A binder for the BH0679 protein of Halalkalibacterium halodurans faced a problem of mixed chemistry. The site combined helices, strands and loops, with hydrophobic side chains among polar and charged ones. Burying the former is generally favorable, whereas removing water from the latter is costly unless they find new partners.

Target sequence: MGVTYQVEMNAAIETVFRYVSEEDLMREWQCGFMENIYFHKLEGMKRKGATFVQRIHNGRKVEEYAGEIIAFHRPSFYGVRLESDYLTMEIFYRLIETEAGGTIVHFECIPTFNNWYTKAIRPFLHQSLRTMGRKQLEALKACLEQQWQGMPLESRV

Starting nanobody sequence: QVQLVESGGGVVQPGRSLRLSCAASGSISDIIIMGWYRQAPGKQRELVASIFIPTGVTNYADSVKGRFTISRDNSKNTMYLQMNSLKPEDTAVYYCYAWTMKLFTLVSLTPYDYWGQGTQVTVSS

This is the structural model for those sequences.
């Protein structure tokens, strides 16, 4: 069962796409995110099927998660799969340009719980994921709208 | 970060009762399991009783079934172990235990164990 959230941002679709898909820009808004280390760096281009290790600080230590890009369609669709001992998470960003030059972000995260006790507490974890997803998307919105103050929306690329 | 504080231990004669208490503080909303472990001299730490918080389901070691009862108050900040019909074999240090599962990011779901300092229960004539 997926968790969804939708928010409109006063930022151009290309800018939003970069902020959800490029590590240097993700670092500006994603809590705990440190880096992705790609095994396919020599090919020079992100695409569906690219694999990486994501490094995250969880408040106590750095953890590493296996990752894969599972959707990459600039400027409108980006998705990743991240794997840990306790869950596998698929995260999708679907972007729609508004007539005013802003962006509607359709966020979705789909967890798979890997053991009996995480399955047993699924309703609690699902609520926590909804709260976390909302907070992350609102942080992205705040980041983009604060950094682009004073620039016309159509020029924010 | 959960802090656990036990109380209620002591020395009693066989057949008597004691009630242990464990006050929890800090990030108590993250607690999924609370319980009691005990460790007798020269033995491994063993589960005595536990509560699975989301459902209230309890679990007991076979050696204490029918004699011990685990419970929580309505505030859910304090857990109790009622120990009836105590035997010399129940002599041990009793530890309050909490197991948490916390989501730090969309993928970082991490368990943590927390232990109290322990309280001595001695059953002797």
């Amino acid at each position: 069962m997926g968790v969804t959230y939708q928010v409109e941002m006063n930022a151009a679709i290309e800018t939003v796409f970069r902020y959800v898909s490029e590590e240097d820009l993700m670092r500006e808004w994603q809590c705990g995110f440190m880096e992705n280390i790609y095994f396919h760096k020599l090919e020079g281009m992100k695409r569906k099927g690219a694999t990486f290790v994501q490094r995250i600080h969880n408040g106590r230590k750095v953890e590493e998660y296996a990752g894969e890009i599972i959707a990459f369609h600039r400027p409108s669709f980006y998705g990743v799969r991240l794997e840990s001992d306790y869950l596998t998470m698929e995260i999708f960003y679907r972007l729609i340009e508004t007539e005013a030059g802003g962006t509607i972000v359709h966020f979705e995260c789909i967890p798979t719980f890997n053991n009996w006790y995480t399955k047993a507490i699924r309703p609690f974890l699902h609520q926590s994921l909804r709260t976390m997803g909302r907070k992350q998307l609102e942080a992205l919105k705040a980041c983009l709208e604060q950094q682009w103050q004073g620039m016309p929306l159509e020029s924010r690329v | 970060q959960v802090q656990l504080v036990e109380s209620g231990g002591g020395v009693v004669q066989p057949g008597r009762s004691l009630r242990l208490s464990c006050a929890a503080s800090g990030s108590i909303s993250d607690i999924i399991i609370m319980g009691w472990y005990r460790q007798a001299p020269g033995k491994q730490r063993e589960l005595v009783a536990s509560i699975f918080i989301p459902t209230g389901v309890t679990n007991y070691a076979d050696s204490v079934k029918g004699r011990f009862t685990i419970s929580r108050d309505n505030s859910k900040n304090t857990m109790y172990l009622q120990m009836n019909s105590l035997k010399p074999e129940d002599t041990a240090v009793y530890y309050c235990y909490a197991w948490t599962m916390k989501l730090f990011t969309l993928v970082s779901l991490t368990p943590y164990d927390y232990w109290g300092q322990g309280t001595q229960v001695t059953v002797s004539s």

All structures and outcomes described here were computed from models of the interface, not measured. Each step altered the baseline, meaning the best design so far. Numbering is sequential rather than by antibody convention, and residues belong to the nanobody unless assigned to the target.

## Step 1: Positions 52 and 108

Swapping in p.Phe52Pro and p.Ser108Asp gave a weaker predicted binder. In the baseline, Phe52 of CDR2 lay against target Ala120 and Ile121, while Ser108 of CDR3 hydrogen-bonded to target Glu63 and Tyr65. The variant could not be placed reliably. Aspartate may have repelled the glutamate, or proline distorted CDR2.

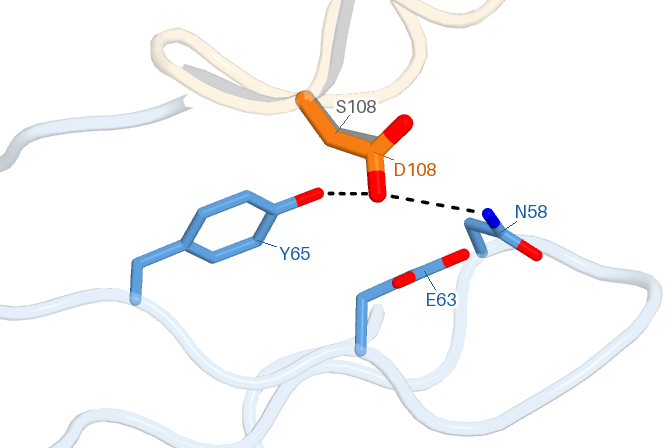
The p.Ser108Asp substitution, with the old side chain gray, the new one orange, and target Asn58, Glu63 and Tyr65 blue. These views use one predicted model apiece and draw its polar contacts as dashes; a bond that most other predictions lack is treated as absent in the text.

## Step 2: Positions 106, 107 and 108

Judged against the baseline, the p.Leu106Ser, p.Val107Ile and p.Ser108Lys variant had a far looser predicted hold. Leu106 had nestled among target Ile91, Phe107 and Met132, a hydrophobic cluster that small, polar serine would fill poorly. Without a dependable model of the complex, this remained an inference.

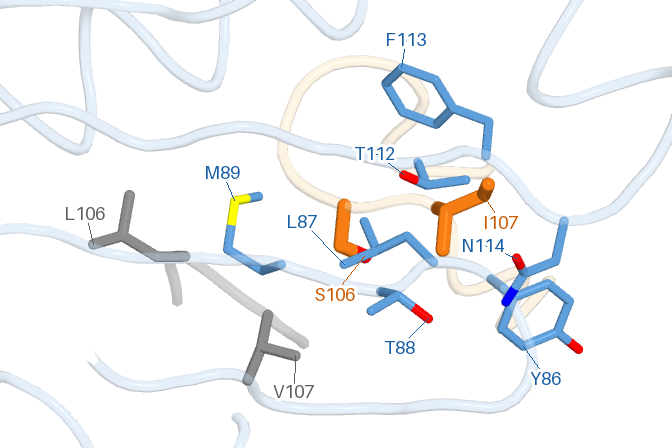
The p.Val107Ile and p.Leu106Ser substitutions, overlaid on the earlier pose, with target Tyr86, Leu87, Met89 and Phe113.

## Step 3: Positions 52, 111 and 112

When p.Phe52Val, p.Pro111Lys and p.Tyr112Trp were modeled, the complex was about as stable as before, and the baseline stood. Val52 still met target Ala120 and Ile121, and Trp112 still met target Arg60. These preserved contacts may explain the tolerance, although Lys111 only grazed target Tyr86 and Thr110 lost its hydrogen bond to target Glu63.

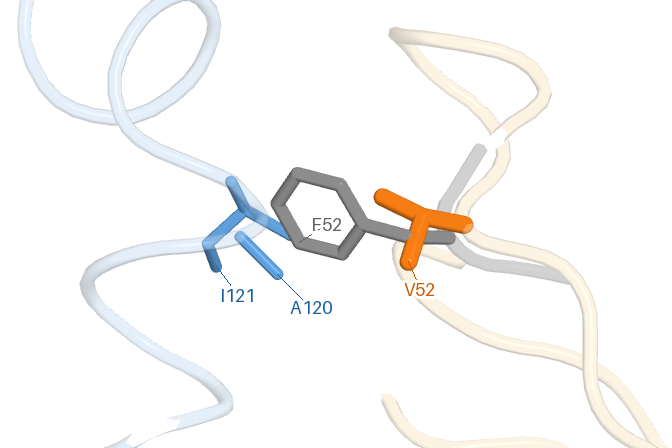
The p.Phe52Val substitution beside target Ala120 and Ile121, with the old binder overlaid on the new pose.

## Step 4: Positions 54, 107 and 111

When p.Pro54Asp, p.Val107Ile and p.Pro111Phe were introduced, predicted binding improved, and all three were kept. Ile107, one carbon larger than valine, retained target Tyr65 and Leu82 and also reached target Glu83, Ser84 and Leu87. Phe111 met target Ile121, which position 54 had relinquished. Fuller hydrophobic packing plausibly helped, though no substitution was tested alone.

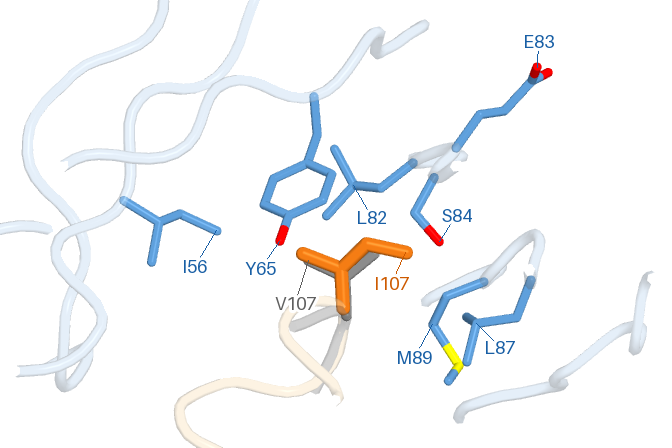
The p.Val107Ile substitution among target Tyr65, Leu82, Glu83, Ser84 and Leu87.

## Step 5: Positions 104, 108 and 109

According to the prediction, the p.Phe104Leu, p.Ser108Arg and p.Leu109Ile variant bound far worse than the baseline. The original residues had contacted target Asn58, Glu63, Tyr65 and Tyr86, but no trustworthy arrangement emerged for their replacements. Arginine might have been too bulky for the serine's place, despite the acidic partner nearby.

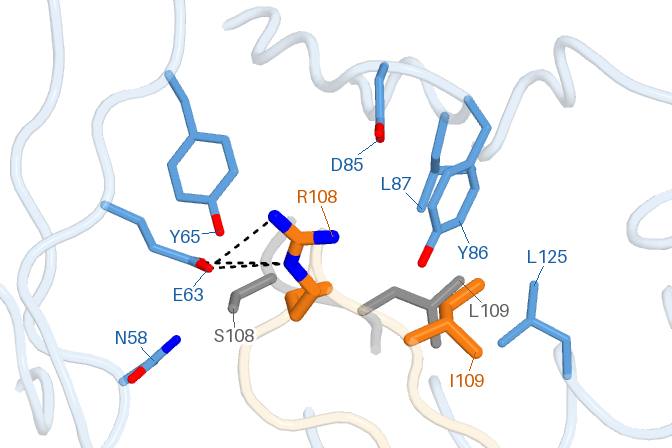
The p.Ser108Arg and p.Leu109Ile substitutions with target Glu63, Tyr65, Tyr86 and Leu125.

## Step 6: Positions 32, 101 and 112

With p.Ile32Val, p.Met101Ala and p.Tyr112Asp swapped in, the nanobody became a stronger predicted binder and the new baseline. Asp112 formed a salt bridge with target Arg60, replacing tyrosine's hydrogen bond and packing. Val32 in CDR1 preserved contact with target Ile121 and Phe124, while Ala101 kept target Phe124 but lost target Leu125. Charge pairing may have outweighed the reduced packing.

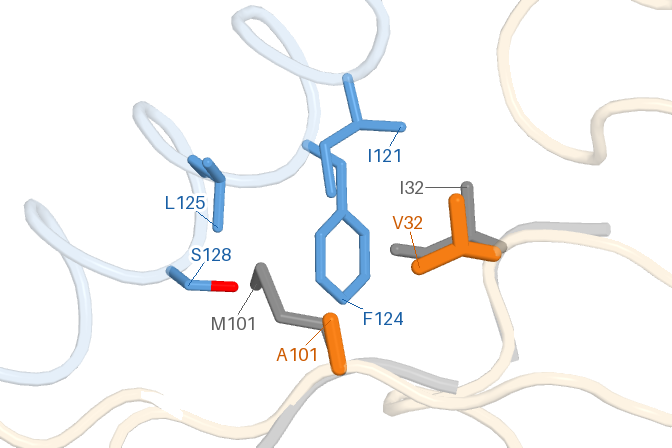
The p.Met101Ala and p.Ile32Val substitutions with target Ile121, Phe124 and Leu125.

## Step 7: Positions 101, 109 and 112

Compared with the baseline, the p.Ala101Leu, p.Leu109Met and p.Asp112Tyr variant's predicted hold was neither appreciably firmer nor looser, and it was not adopted. Leu101 still touched target Phe124, and Met109 exchanged target Tyr86 for target Leu87. The salt bridge disappeared, perhaps offset by new packing of Leu103 against target Met132 and Phe111 against target Ile121.

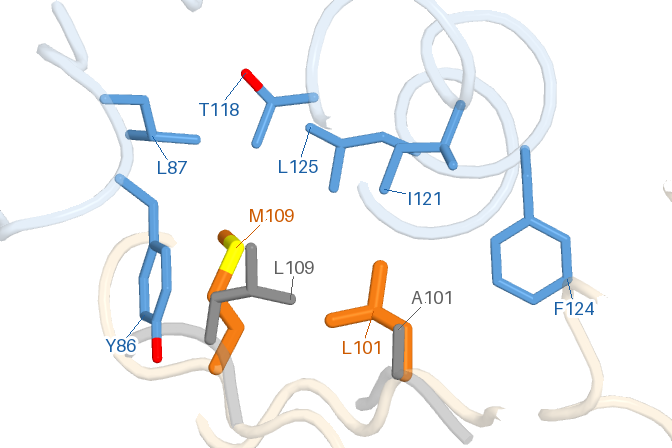
The p.Leu109Met and p.Ala101Leu substitutions with target Tyr86, Leu87, Phe124 and Leu125.

## Step 8: Positions 29, 101 and 112

When p.Ser29Thr, p.Ala101Pro and p.Asp112Thr were modeled, the complex was greatly destabilized. Neither threonine made a lasting contact, and the bridge to target Arg60 was lost. Step 7 had tolerated that loss, so contacts alone explained little. Pro101 touched target Ile121 and Phe124, but its rigid ring may have strained CDR3.

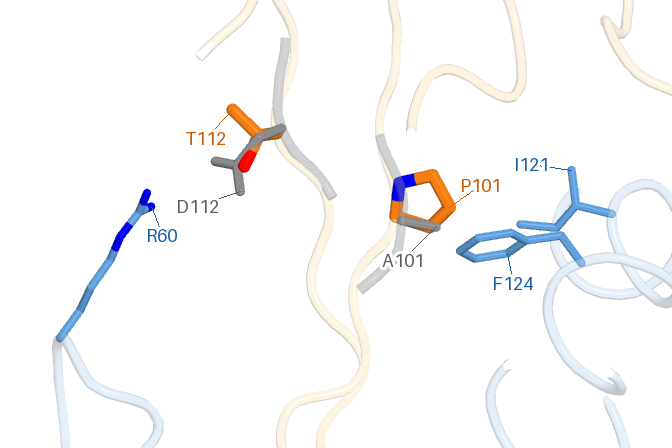
The p.Ala101Pro and p.Asp112Thr substitutions with target Arg60, Ile121 and Phe124.

## Step 9: Positions 31, 104 and 106

Introducing p.Ile31Leu, p.Phe104Leu and p.Leu106Lys sharply weakened predicted binding and left the nanobody's placement uncertain. Ile31 had only brushed target Phe124, and Phe104 had rested against target Cys31 and Asn58. Lysine at 106 would have brought a charge into the cluster around target Ile91 and Phe107, a likely penalty, although Leu104 had also featured in the decline at step 5.

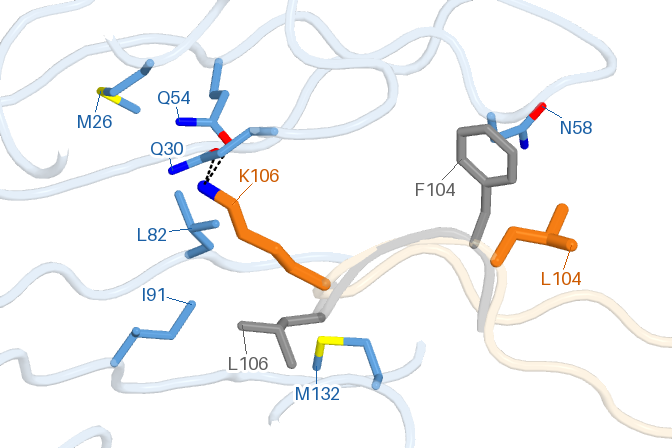
The p.Leu106Lys and p.Phe104Leu substitutions with target Asn58, Leu82, Ile91 and Met132.

## Step 10: Positions 57 and 99

The p.Val57Ile and p.Trp99Arg variant was predicted to bind better than the baseline, and replaced it. Trp99 had leaned on target Ile121, whereas Arg99 both packed against and hydrogen-bonded to target Tyr117, as a long side chain with a polar tip can. Ile57 only skimmed target Ala120. Elsewhere, Ile33 gained target Tyr117 and Phe52 gained target Trp116 and Ala120, suggesting closer seating along this helix.

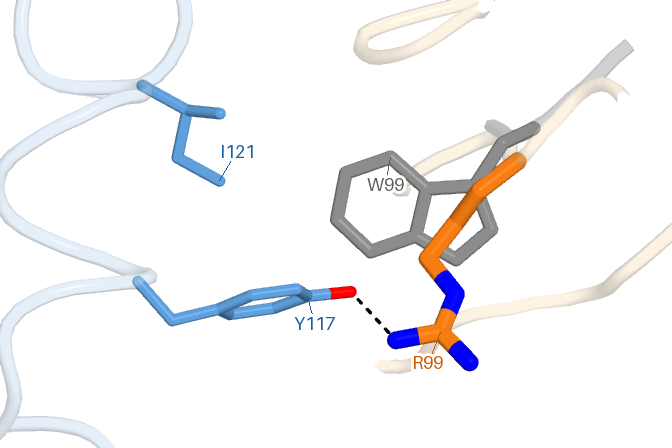
The p.Trp99Arg substitution with target Tyr117 and Ile121.

## Step 11: Positions 99, 106 and 111

Swapping in p.Arg99Trp, p.Leu106Gln and p.Phe111Trp produced a much weaker predicted binder. The hydrogen bond to target Tyr117 vanished, as did the neighboring contacts gained in step 10. Trp111 retained target Tyr86 but lost target Tyr117 and Ile121. Gln106 remained within the hydrophobic cluster, where burying its amide was probably costly.

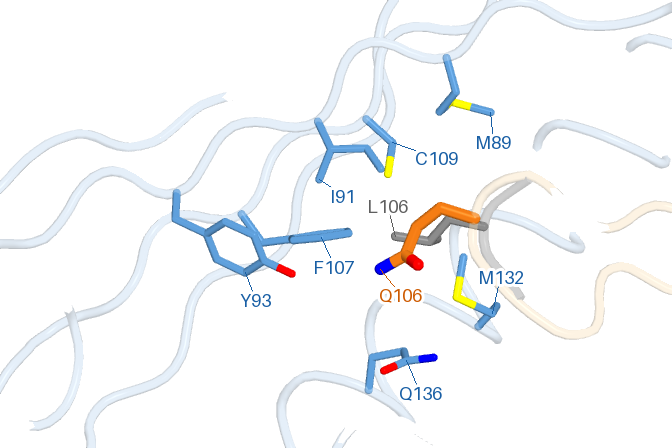
The p.Leu106Gln substitution among target Ile91, Phe107, Cys109 and Met132.

## Step 12: Positions 30 and 52

Judged against the baseline, the p.Asp30Thr and p.Phe52Met variant had a looser computed hold. Position 30 stayed at the fringe of target Phe124. Phe52 had spanned target Trp116, Ala120 and Ile121, but methionine reached only the alanine, and Thr55 lost target Pro123. Reduced coverage of the helix was a plausible cause.

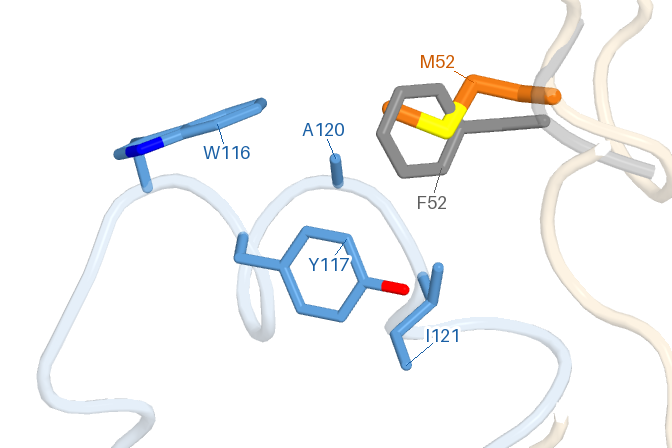
The p.Phe52Met substitution with target Trp116, Tyr117, Ala120 and Ile121.

## Step 13: Positions 33 and 104

When p.Ile33Leu and p.Phe104Val were modeled, the complex was stabilized, and both were carried forward. The smaller Val104 kept contact with target Asn58, which Thr110 now also reached. However, Leu33 drew back from target Tyr117, and Asp54 lost a hydrogen bond to the backbone of target Phe124. The contacts did not clearly account for the gain.

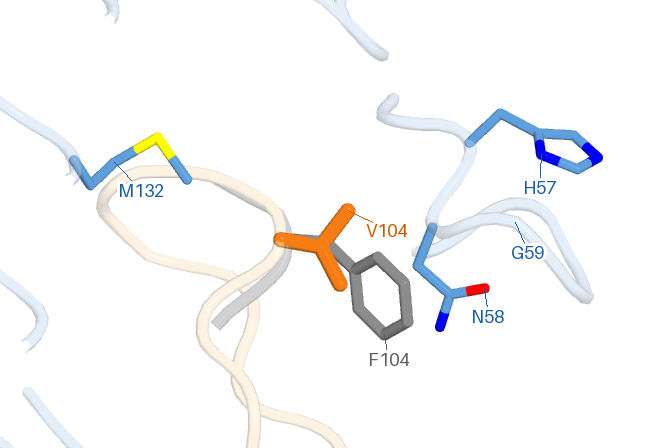
The p.Phe104Val substitution with target His57, Asn58, Gly59 and Met132.

## Step 14: Positions 103 and 104

When p.Leu103Trp and p.Val104Thr were introduced, predicted binding weakened. Trp103 kept target Ser128 and Leu129, added hydrogen bonds and extended to target Leu87, Met89, Phe113 and Met132. Thr104 hydrogen-bonded to the backbone of target Asn58. Yet Thr55 and Ile57 lost their packing against target Ala120, so accommodating the large ring may have compromised the fit elsewhere.

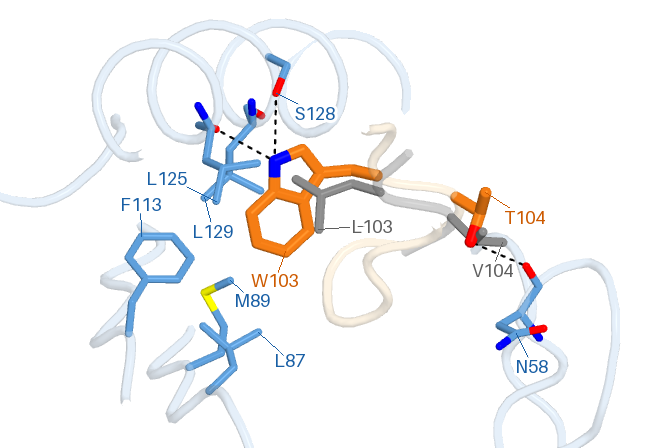
The p.Leu103Trp and p.Val104Thr substitutions with target Asn58, Phe113, Ser128 and Leu129.

## Step 15: Positions 109 and 112

According to the prediction, the p.Leu109Lys and p.Asp112Glu variant bound far worse, with no well-defined binding mode. Leu109 had contacted target Tyr86 and Leu125, probably poor surroundings for a charge. Glutamate preserved the negative charge that paired with target Arg60, although its extra length might have altered the geometry.

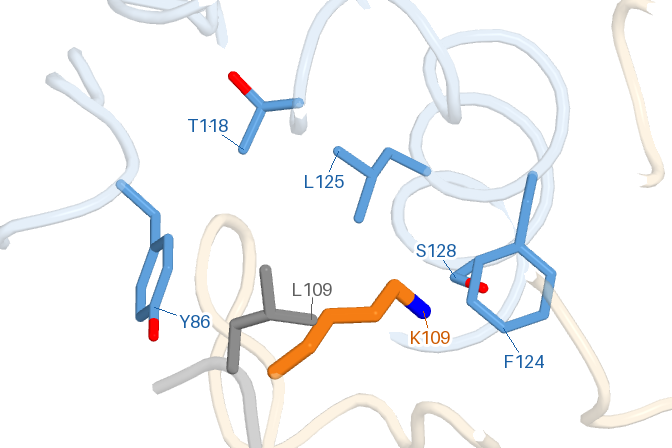
The p.Leu109Lys substitution, overlaid on the earlier pose, with target Tyr86, Phe124 and Leu125.

## Step 16: Positions 55 and 107

Swapping in p.Thr55Tyr and p.Ile107Arg yielded a weaker predicted binder. Tyr55 kept its packing but lost threonine's hydrogen bond to the backbone of target Ala120. Arg107 hydrogen-bonded to target Gln54 while giving up target Glu83, Ser84 and Leu87, and Leu106 lost target Ile91. New hydrogen bonds, here and elsewhere, apparently did not repay these losses.

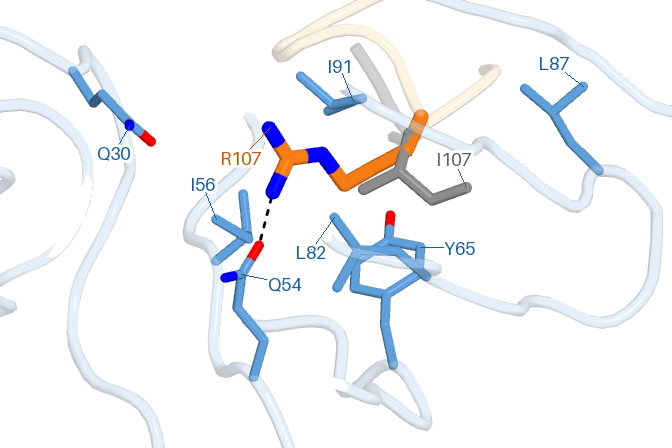
The p.Ile107Arg substitution with target Gln54, Tyr65, Leu82 and Leu87.

## The resulting design

The best design came from step 13 and was predicted to bind far better than the starting nanobody, with a confidently modeled interface. It carried p.Ile32Val, p.Ile33Leu, p.Pro54Asp, p.Val57Ile, p.Trp99Arg, p.Met101Ala, p.Phe104Val, p.Val107Ile, p.Pro111Phe and p.Tyr112Asp.

Final sequence: QVQLVESGGGVVQPGRSLRLSCAASGSISDIVLMGWYRQAPGKQRELVASIFIDTGITNYADSVKGRFTISRDNSKNTMYLQMNSLKPEDTAVYYCYARTAKLVTLISLTFDDYWGQGTQVTVSS

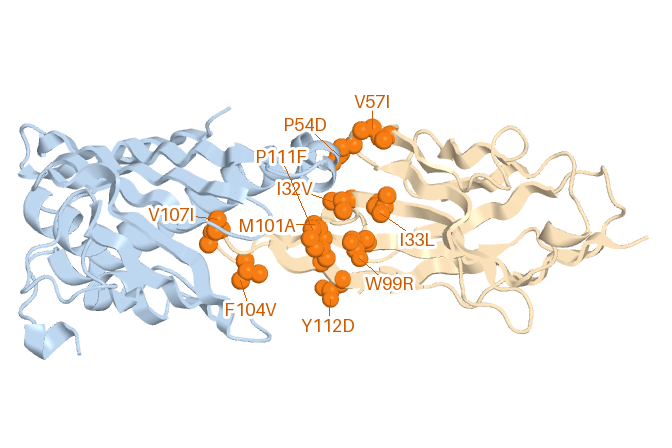
The final complex, with the target pale blue, the binder pale orange and side chains that differ from the start as orange spheres.

Because substitutions always came in groups, individual preferences remained inferences. The predictions favored an aliphatic core in CDR3: Leu103 against target Ser128 and Leu129, Leu106 among target Ile91, Phe107 and Met132, Ile107 against target Tyr65 and Leu82, and Leu109 against target Tyr86 and Leu125. Around it they favored matched polar partners, with Ser108 at target Tyr65, Arg99 at target Tyr117 and, less indispensably, Asp112 at target Arg60. Compact Val32, Ala101 and Val104, aromatic Phe111, and Phe52 and Thr55 near target Ala120 supported this core.

The predictions disfavored variants with polar or charged residues at 106, charges at 107 to 109, proline at 52 or 101, or tryptophan at 103, even where these brought new contacts.